Designing a minibinder for a mycobacterial ArsR-type protein

The target is an HTH arsR-type domain-containing protein from Mycobacteriaceae.

Target sequence: MRSMAPALFPIFRSPAQAEILAALLLHPAEERTVTDLSRQLDMPQATVSDEVARLVDAELLTARKVGRSNLLRPNTANKLLTPLSEIVLATMGPHLAVADAFATVADIDRVLIYGSWAARYKGQPGPPPNDLDILIVGTPERTAVYAAADAVERVTGLPVHPVIASPQRWHDETDALIADIKANPVVDIELAA

Starting binder sequence: SLNFNIPDDLDHDEISEVAKELFKEFMKFLRRKAGGELSDEDYRYFLENQDEIFDEFVKEAGIEMSEKARKIYKQELRFMLRKRWRQ

The predicted pose of the binder on its target:
């Protein structure tokens, strides 16, 4: 499934560790189990379990036992959490932030990230991205799109540039923007129904 | 300067095209206000004062648009200006 980490910040022990942190840091009050994270990230449970154990040992996560389950949260008492969150959500978190912010916007057929962020995420070399280019295909209300874009910017710290294209434009083989987007790396965002 | 009436019933693709043309004129306006190419301080100032700056631009350009259109194009120009700053 997903096998690449963003090339921008190879400072993490593994891509899996960074994605687990991003998912938890995006919703820091939401407690989750290894099984929840495995399902949400489409990641093998053994992989999630191993990385969670390391993060708990480092006191970046806390585990609260409820029956036989461990409920995981970011450790808000750890003073390194805030700076780590900024790095993680700007580098490994944008696709998760976009999925979350656009989940409640009606009449979207497709959301994708394109441009330099997507290129770095897919492993194409280049400078670190300074912004987040998002294409929204559909007939949504523009104010809802703008509000979602602002929410993504707040979480990631990256300026967001939303572009709305009709389904007709998306399928127009002569459209220069769409052709350029389709010819280069993209990160398709799966929206929860 | 542009002297035309922007309609309210444009679809998303048409709005995108109008926004691109407006942004070209908007950048000319901003460069005139700054006296040259925009510094980081200029970008910060224009973005922090975007409501006033947008209204001044529309008035100087002689562009007529509804309050609904103003909300749309103000946001479009804000996003484009922010992106231009990071390039």
């Amino acid at each position: 499934m997903r096998s690449m980490a963003p090339a921008l910040f190879p400072i993490f022990r593994s891509p899996a560790q960074a994605e687990i942190l991003a998912a938890l840091l995006l919703h820091p009050a939401e407690e989750r189990t290894v099984t929840d994270l495995s399902r949400q990230l489409d990641m093998p449970q053994a992989t999630v379990s191993d990385e969670v154990a390391r993060l708990v040992d480092a006191e970046l996560l806390t585990a609260r036992k409820v029956g036989r389950s461990n409920l995981l949260r970011p450790n808000t008492a750890n003073k390194l959490l805030t700076p780590l969150s900024e790095i993680v959500l700007a580098t490994m978190g944008p696709h998760l932030a976009v999925a979350d912010a656009f989940a409640t916007v009606a009449d979207i057929d497709r959301v994708l990230i394109y441009g330099s962020w997507a290129a770095r995420y897919k492993g194409q070399p280049g400078p670190p991205p300074n912004d987040l280019d998002i294409l929204i295909v559909g007939t949504p209300e523009r104010t809802a799109v703008y509000a979602a874009a602002d929410a993504v910017e707040r979480v990631t710290g990256l300026p967001v540039h939303p572009v709305i294209a009709s389904p007709q434009r998306w399928h127009d083989e002569t459209d220069a923007l769409i052709a350029d987007i389709k010819a280069n790396p993209v990160v398709d965002i799966e929206l929860a129904a | 300067s542009l002297n035309f009436n922007i309609p309210d019933d444009l679809d998303h693709d048409e709005i995108s095209e109008v926004a691109k043309e407006l942004f070209k004129e908007f950048m000319k306006f901003l460069r005139r206000k700054a006296g040259g190419e925009l510094s980081d301080e200029d970008y910060r100032y224009f973005l922090e004062n975007q409501d006033e700056i947008f209204d001044e631009f529309v008035k100087e350009a002689g562009i007529e648009m509804s309050e609904k259109a103003r909300k749309i194009y103000k946001q479009e120009l804000r996003f484009m200006l922010r992106k231009r700053w990071r390039q």

All structures and binding outcomes here are computational predictions, and none has been measured.

In the binder's third helix, F79 rests against the target's Y146, A149 and P162, while K83 forms a salt bridge with the target's D133 and lies against its H161. What happens with F79Y and K83Q together? The design is predicted to bind much more weakly, and it has no reliable modelled placement. Tyrosine may bring a hydroxyl into a largely nonpolar contact, and neutral glutamine cannot keep the salt bridge. Either replacement, or both, could be responsible.

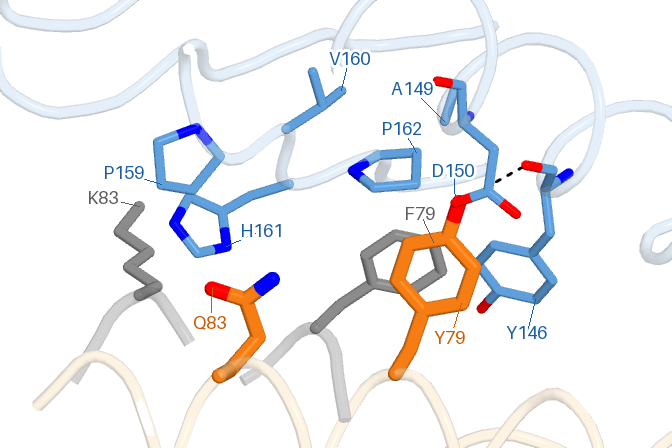
F79Y and K83Q near the target's Y146, A149, H161 and P162, with old side chains in gray, new ones in orange and target residues in blue. Each close-up shows one of several predicted models, with close polar atoms joined by dashes; the text follows the consensus of the predictions, so the two can differ.

H12, in the binder's first helix, hydrogen bonds to the target's P140 backbone and R142, and touches both R142 and I164. How does H12R fare? Predicted binding is greatly reduced, with no clear docking position. Arginine is probably too long for these close hydrogen bonds, and it puts a positive charge beside the target's own arginine.

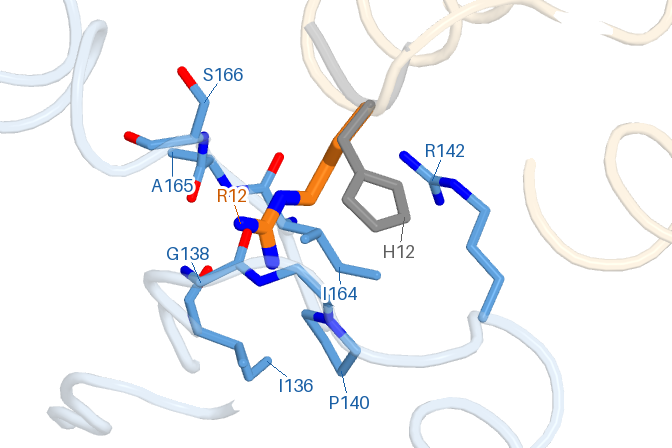
H12R laid onto the earlier design's pose, near the target's P140, R142 and I164.

What does K83I do on its own, where the binder's lysine pairs with the target's D133 and touches H161? This design is predicted to bind more weakly. The binder adopts a different pose, with I83 against the target's L177 and D180. A hydrocarbon side chain offers nothing to the charge of D133, so losing that pairing probably helps dislodge the original arrangement.

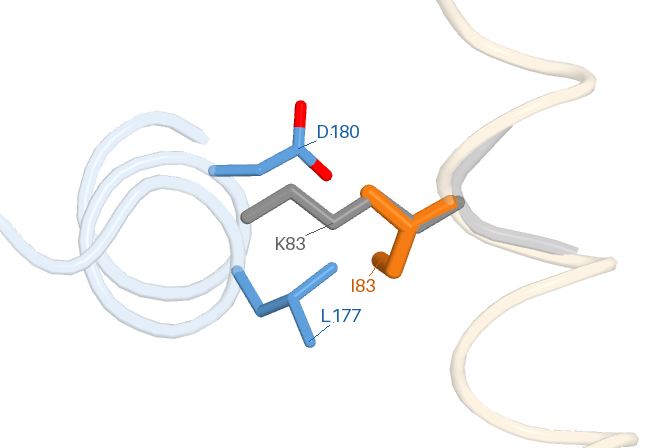
K83I beside the target's L177 and D180, with the old binder laid onto the new pose.

The binder's I15, in the first helix, leans on the target's R142. What is the effect of I15W? Predicted binding falls sharply, and the binder's location becomes uncertain. The binder's H12, I72 and E76 also gather around R142, so a bulky indole ring may simply have no room. The starting sequence remains the working design.

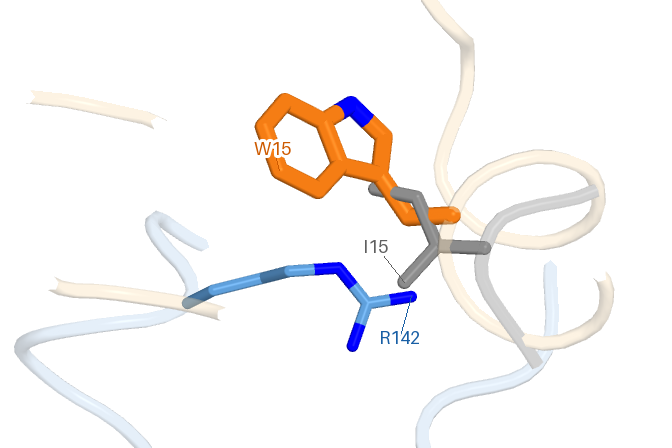
I15W next to the target's R142.

R78, in the binder's third helix, makes a salt bridge with the target's D150. How does the design respond to R78F? It is predicted to bind far more weakly, and no dependable complex emerges. Phenylalanine exchanges a flexible, charged side chain for a rigid, oily ring, which plausibly suits this polar spot near an aspartate poorly.

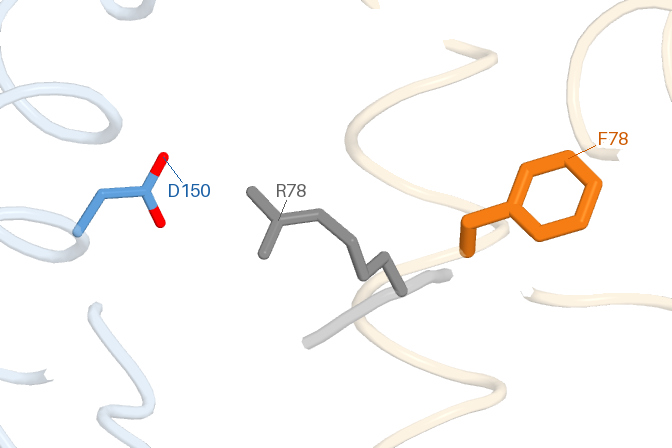
R78F next to the target's D150.

The binder's H12 hydrogen bonds to the target's P140 and R142, and its I15 also touches R142. What follows from combining H12N and I15V? Predicted binding is greatly improved, and this becomes the working design. N12 keeps the histidine's hydrogen bonds and its contact with I164, though it no longer packs against R142, while V15 still does.

Other contacts shift too. The binder's S16 gains a hydrogen bond to the target's R142, R82 gains one to the V160 backbone, and K83 adds a salt bridge to D131. Meanwhile the binder's R78 loses its bridge to D150, F79 leaves A149, and R82 stops packing against E153 while staying paired with its charge. Smaller side chains near R142 may let the whole binder settle more favorably, but the gain cannot be assigned to either replacement alone.

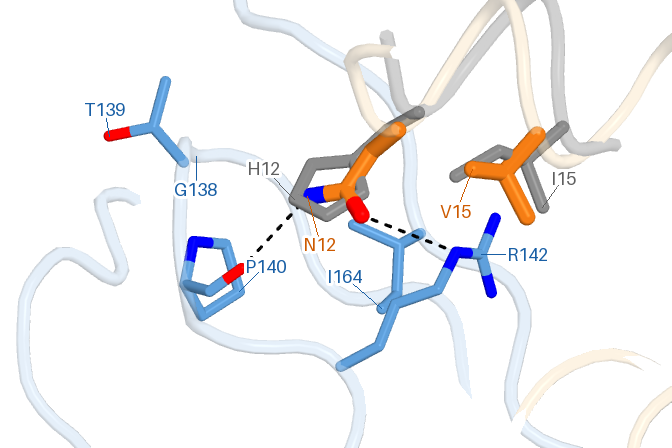
H12N and I15V near the target's P140, R142 and I164.

From the third helix, the binder's E76 forms a salt bridge with the target's R142 and both hydrogen bonds to and packs against Y146. What does E76R do? The design is predicted to bind much more weakly, and the model cannot place it with confidence. Reversing the charge likely turns attraction to R142 into repulsion, while also removing the carboxylate that accepts a hydrogen bond from Y146.

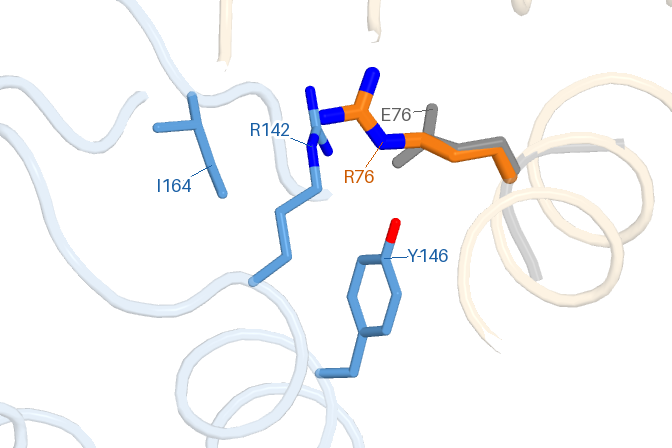
E76R laid onto the earlier design's pose, near the target's R142, Y146 and I164.

E41 lies in the binder's second helix and has no lasting contact with the target. What comes of E41S? Predicted binding is essentially unchanged. Serine makes no steady contact either, so the charge and length of this side chain seem to matter little. The working design keeps E41.

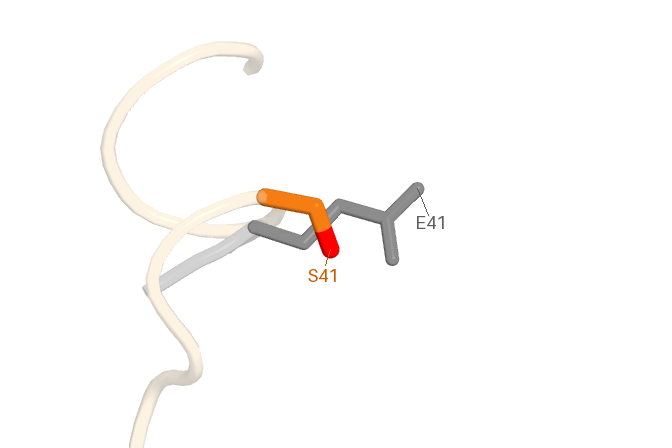
E41S, with no target residue close enough to be drawn.

The binder's K59, also in the second helix, is likewise clear of the target. How does the charge reversal K59E turn out? The design is predicted to bind about as tightly as before, and the replacement is not kept. E59 also stays off the interface, which probably explains why a reversal is tolerated here but not at position 76.

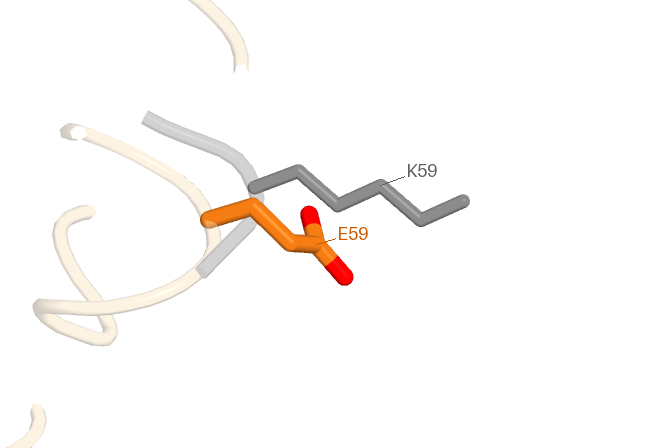
K59E, with no target residue near enough to show.

In the working design, the binder's R78 no longer holds a steady contact with the target. What happens with R78K? The design is predicted to bind more tightly and becomes the new working design. K78 has no persistent target contact either, so the contacts do not explain the gain. Taken with R78F, the result suggests that a flexible, positive side chain suits this position even without a salt bridge.

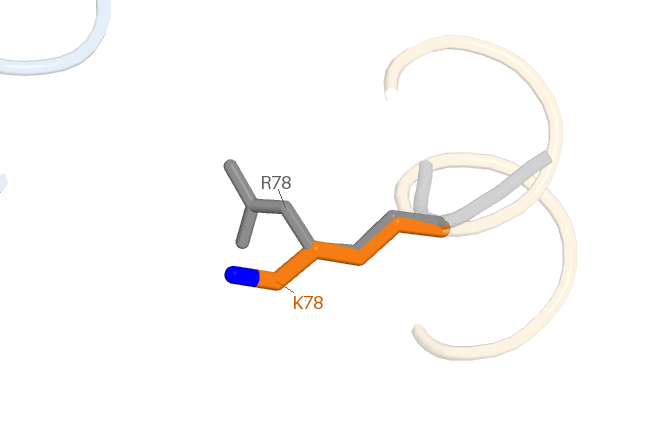
R78K, with no target residue close enough to be drawn.

The binder's N12 hydrogen bonds to the target's P140 and R142 and touches I164, while its R86, near the end of the third helix, lies against N130 and P159. What do N12Q and R86K do together? Predicted binding is greatly reduced. Q12 preserves the asparagine's contacts, but K86 touches only P159. The binder's R82 loses its hydrogen bond to the V160 backbone and K83 loses its bridge to D131, while F79 picks up the target's A149 and D150 and M80 meets H161. The third helix seems to shift, trading polar links for packing. The longer glutamine, the shorter lysine or both could cause this.

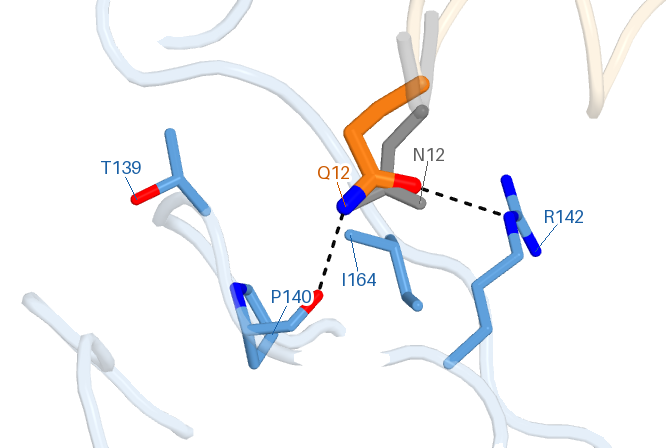
N12Q near the target's T139, P140, R142 and I164.

K68, in the binder's third helix, makes no consistent contact with the target. What is the result of K68I? The design is predicted to bind more weakly. I68 makes no steady contact either, leaving the loss without a direct explanation. The target's E141 is nearby, so lysine may supply a loose electrostatic attraction, or the branched isoleucine may suit the helix less well.

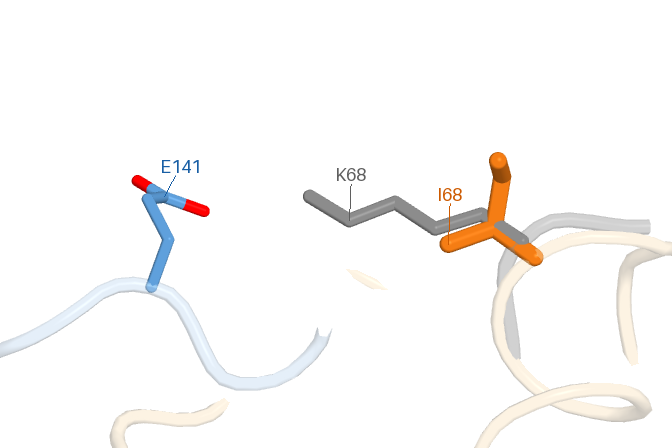
K68I near the target's E141.

What about N12F, at the binder position that hydrogen bonds to the target's P140 and R142 and rests on I164? Predicted binding drops steeply, and no trustworthy pose is found. Phenylalanine has no side-chain donor or acceptor, and its ring may crowd the target's backbone. The success of histidine and asparagine in forming these bonds points to a need for something compact and polar.

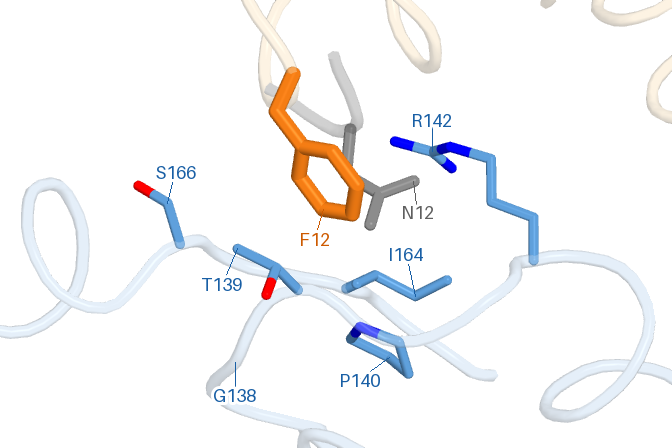
N12F near the target's P140, R142, I164 and S166.

Neither S1, at the binder's amino terminus, nor M80, in its third helix, steadily touches the target. How do S1G and M80F fare as a pair? Predicted binding stays about the same, and neither replacement is carried forward. G1 and F80 also form no lasting contacts, so the added ring apparently finds no useful surface, despite sitting next to F79 in the sequence.

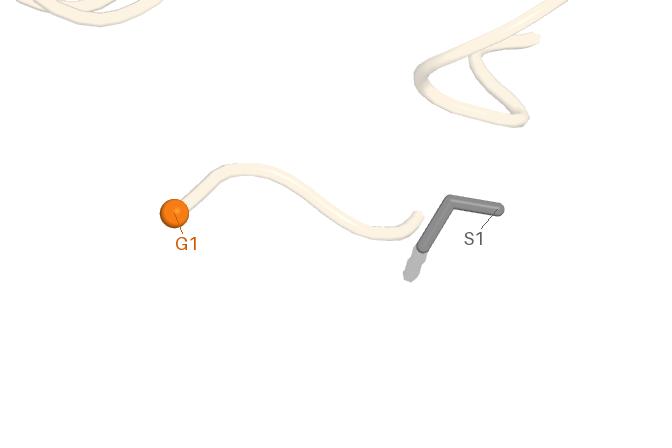
S1G with the old binder laid onto the new pose and no target residue close enough to be drawn.

The binder's F79 now packs against the target's Y146 and P162. What does F79E do? This design is predicted to bind far more weakly. E79 hydrogen bonds to the target's H161 but gives up the ring's packing. The binder's R82 also loses its bond to the V160 backbone, and K83 its bridge to D131. The nonpolar ring probably seats the helix so that its neighbors can reach their partners, a role that a carboxylate cannot fill.

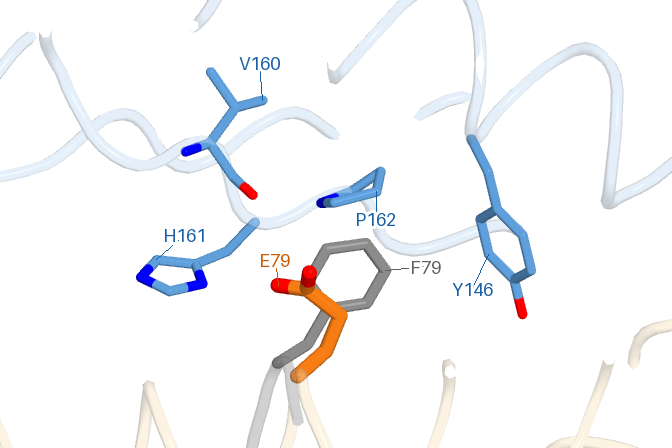
F79E among the target's Y146, V160, H161 and P162.

The binder's R82 pairs with the target's E153, touches P159 and hydrogen bonds to the V160 backbone, while its K83 bridges to D131 and D133. What is the outcome of R82M with K83H? Predicted binding is reduced, so the working design stands. M82 retains only the P159 contact. H83 hydrogen bonds to D133 and H161 and packs against H161, but the salt bridges are gone. Losing positive charge opposite these acidic residues is the likely cause, though the share of each replacement is unknown.

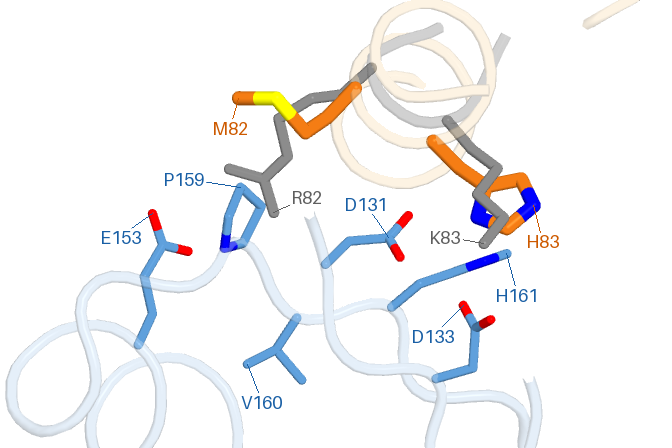
R82M and K83H near the target's D131, D133, E153, P159, V160 and H161.

The best design overall carries H12N, I15V and R78K. It is predicted to bind much more tightly than the starting binder, with a confidently modelled interface.

Final binder sequence: SLNFNIPDDLDNDEVSEVAKELFKEFMKFLRRKAGGELSDEDYRYFLENQDEIFDEFVKEAGIEMSEKARKIYKQELKFMLRKRWRQ

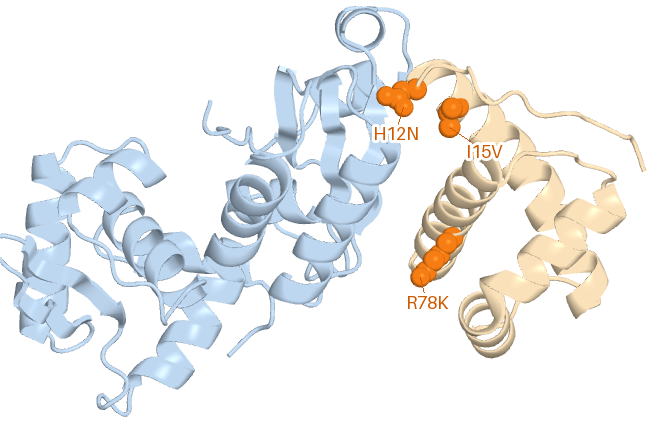
The whole final complex, with the target in pale blue, the binder in pale orange and the side chains that differ from the start as orange spheres.

The predictions favor a binder that surrounds the target's R142 with modestly sized side chains and an opposite charge. That means compact, polar asparagine at binder position 12 to hydrogen bond with P140 and R142, small, nonpolar valine at 15, and glutamate at 76 to engage R142 and Y146. The binder's D13, against the target's S166 and R169, and Q75, against Y146, also contribute contacts, although neither is varied here.

Farther along the third helix, the predictions favor phenylalanine at 79 against the target's Y146 and P162, followed by positive side chains: arginine at 82 for E153 and the V160 backbone, and lysine at 83 for D131 and D133. Arginine at 86 covers the target's N130 and P159, though its separate value is unresolved. Lysine is preferred at 68 and 78 despite making no steady contact, while binder positions 1, 41, 59 and 80 appear tolerant of the replacements tried. The predictions argue against bulky residues at 12 or 15, positive charge at 76, an acid at 79, hydrophobic replacements at 68 or 78, and stripping the positive charge from the 82 and 83 pair.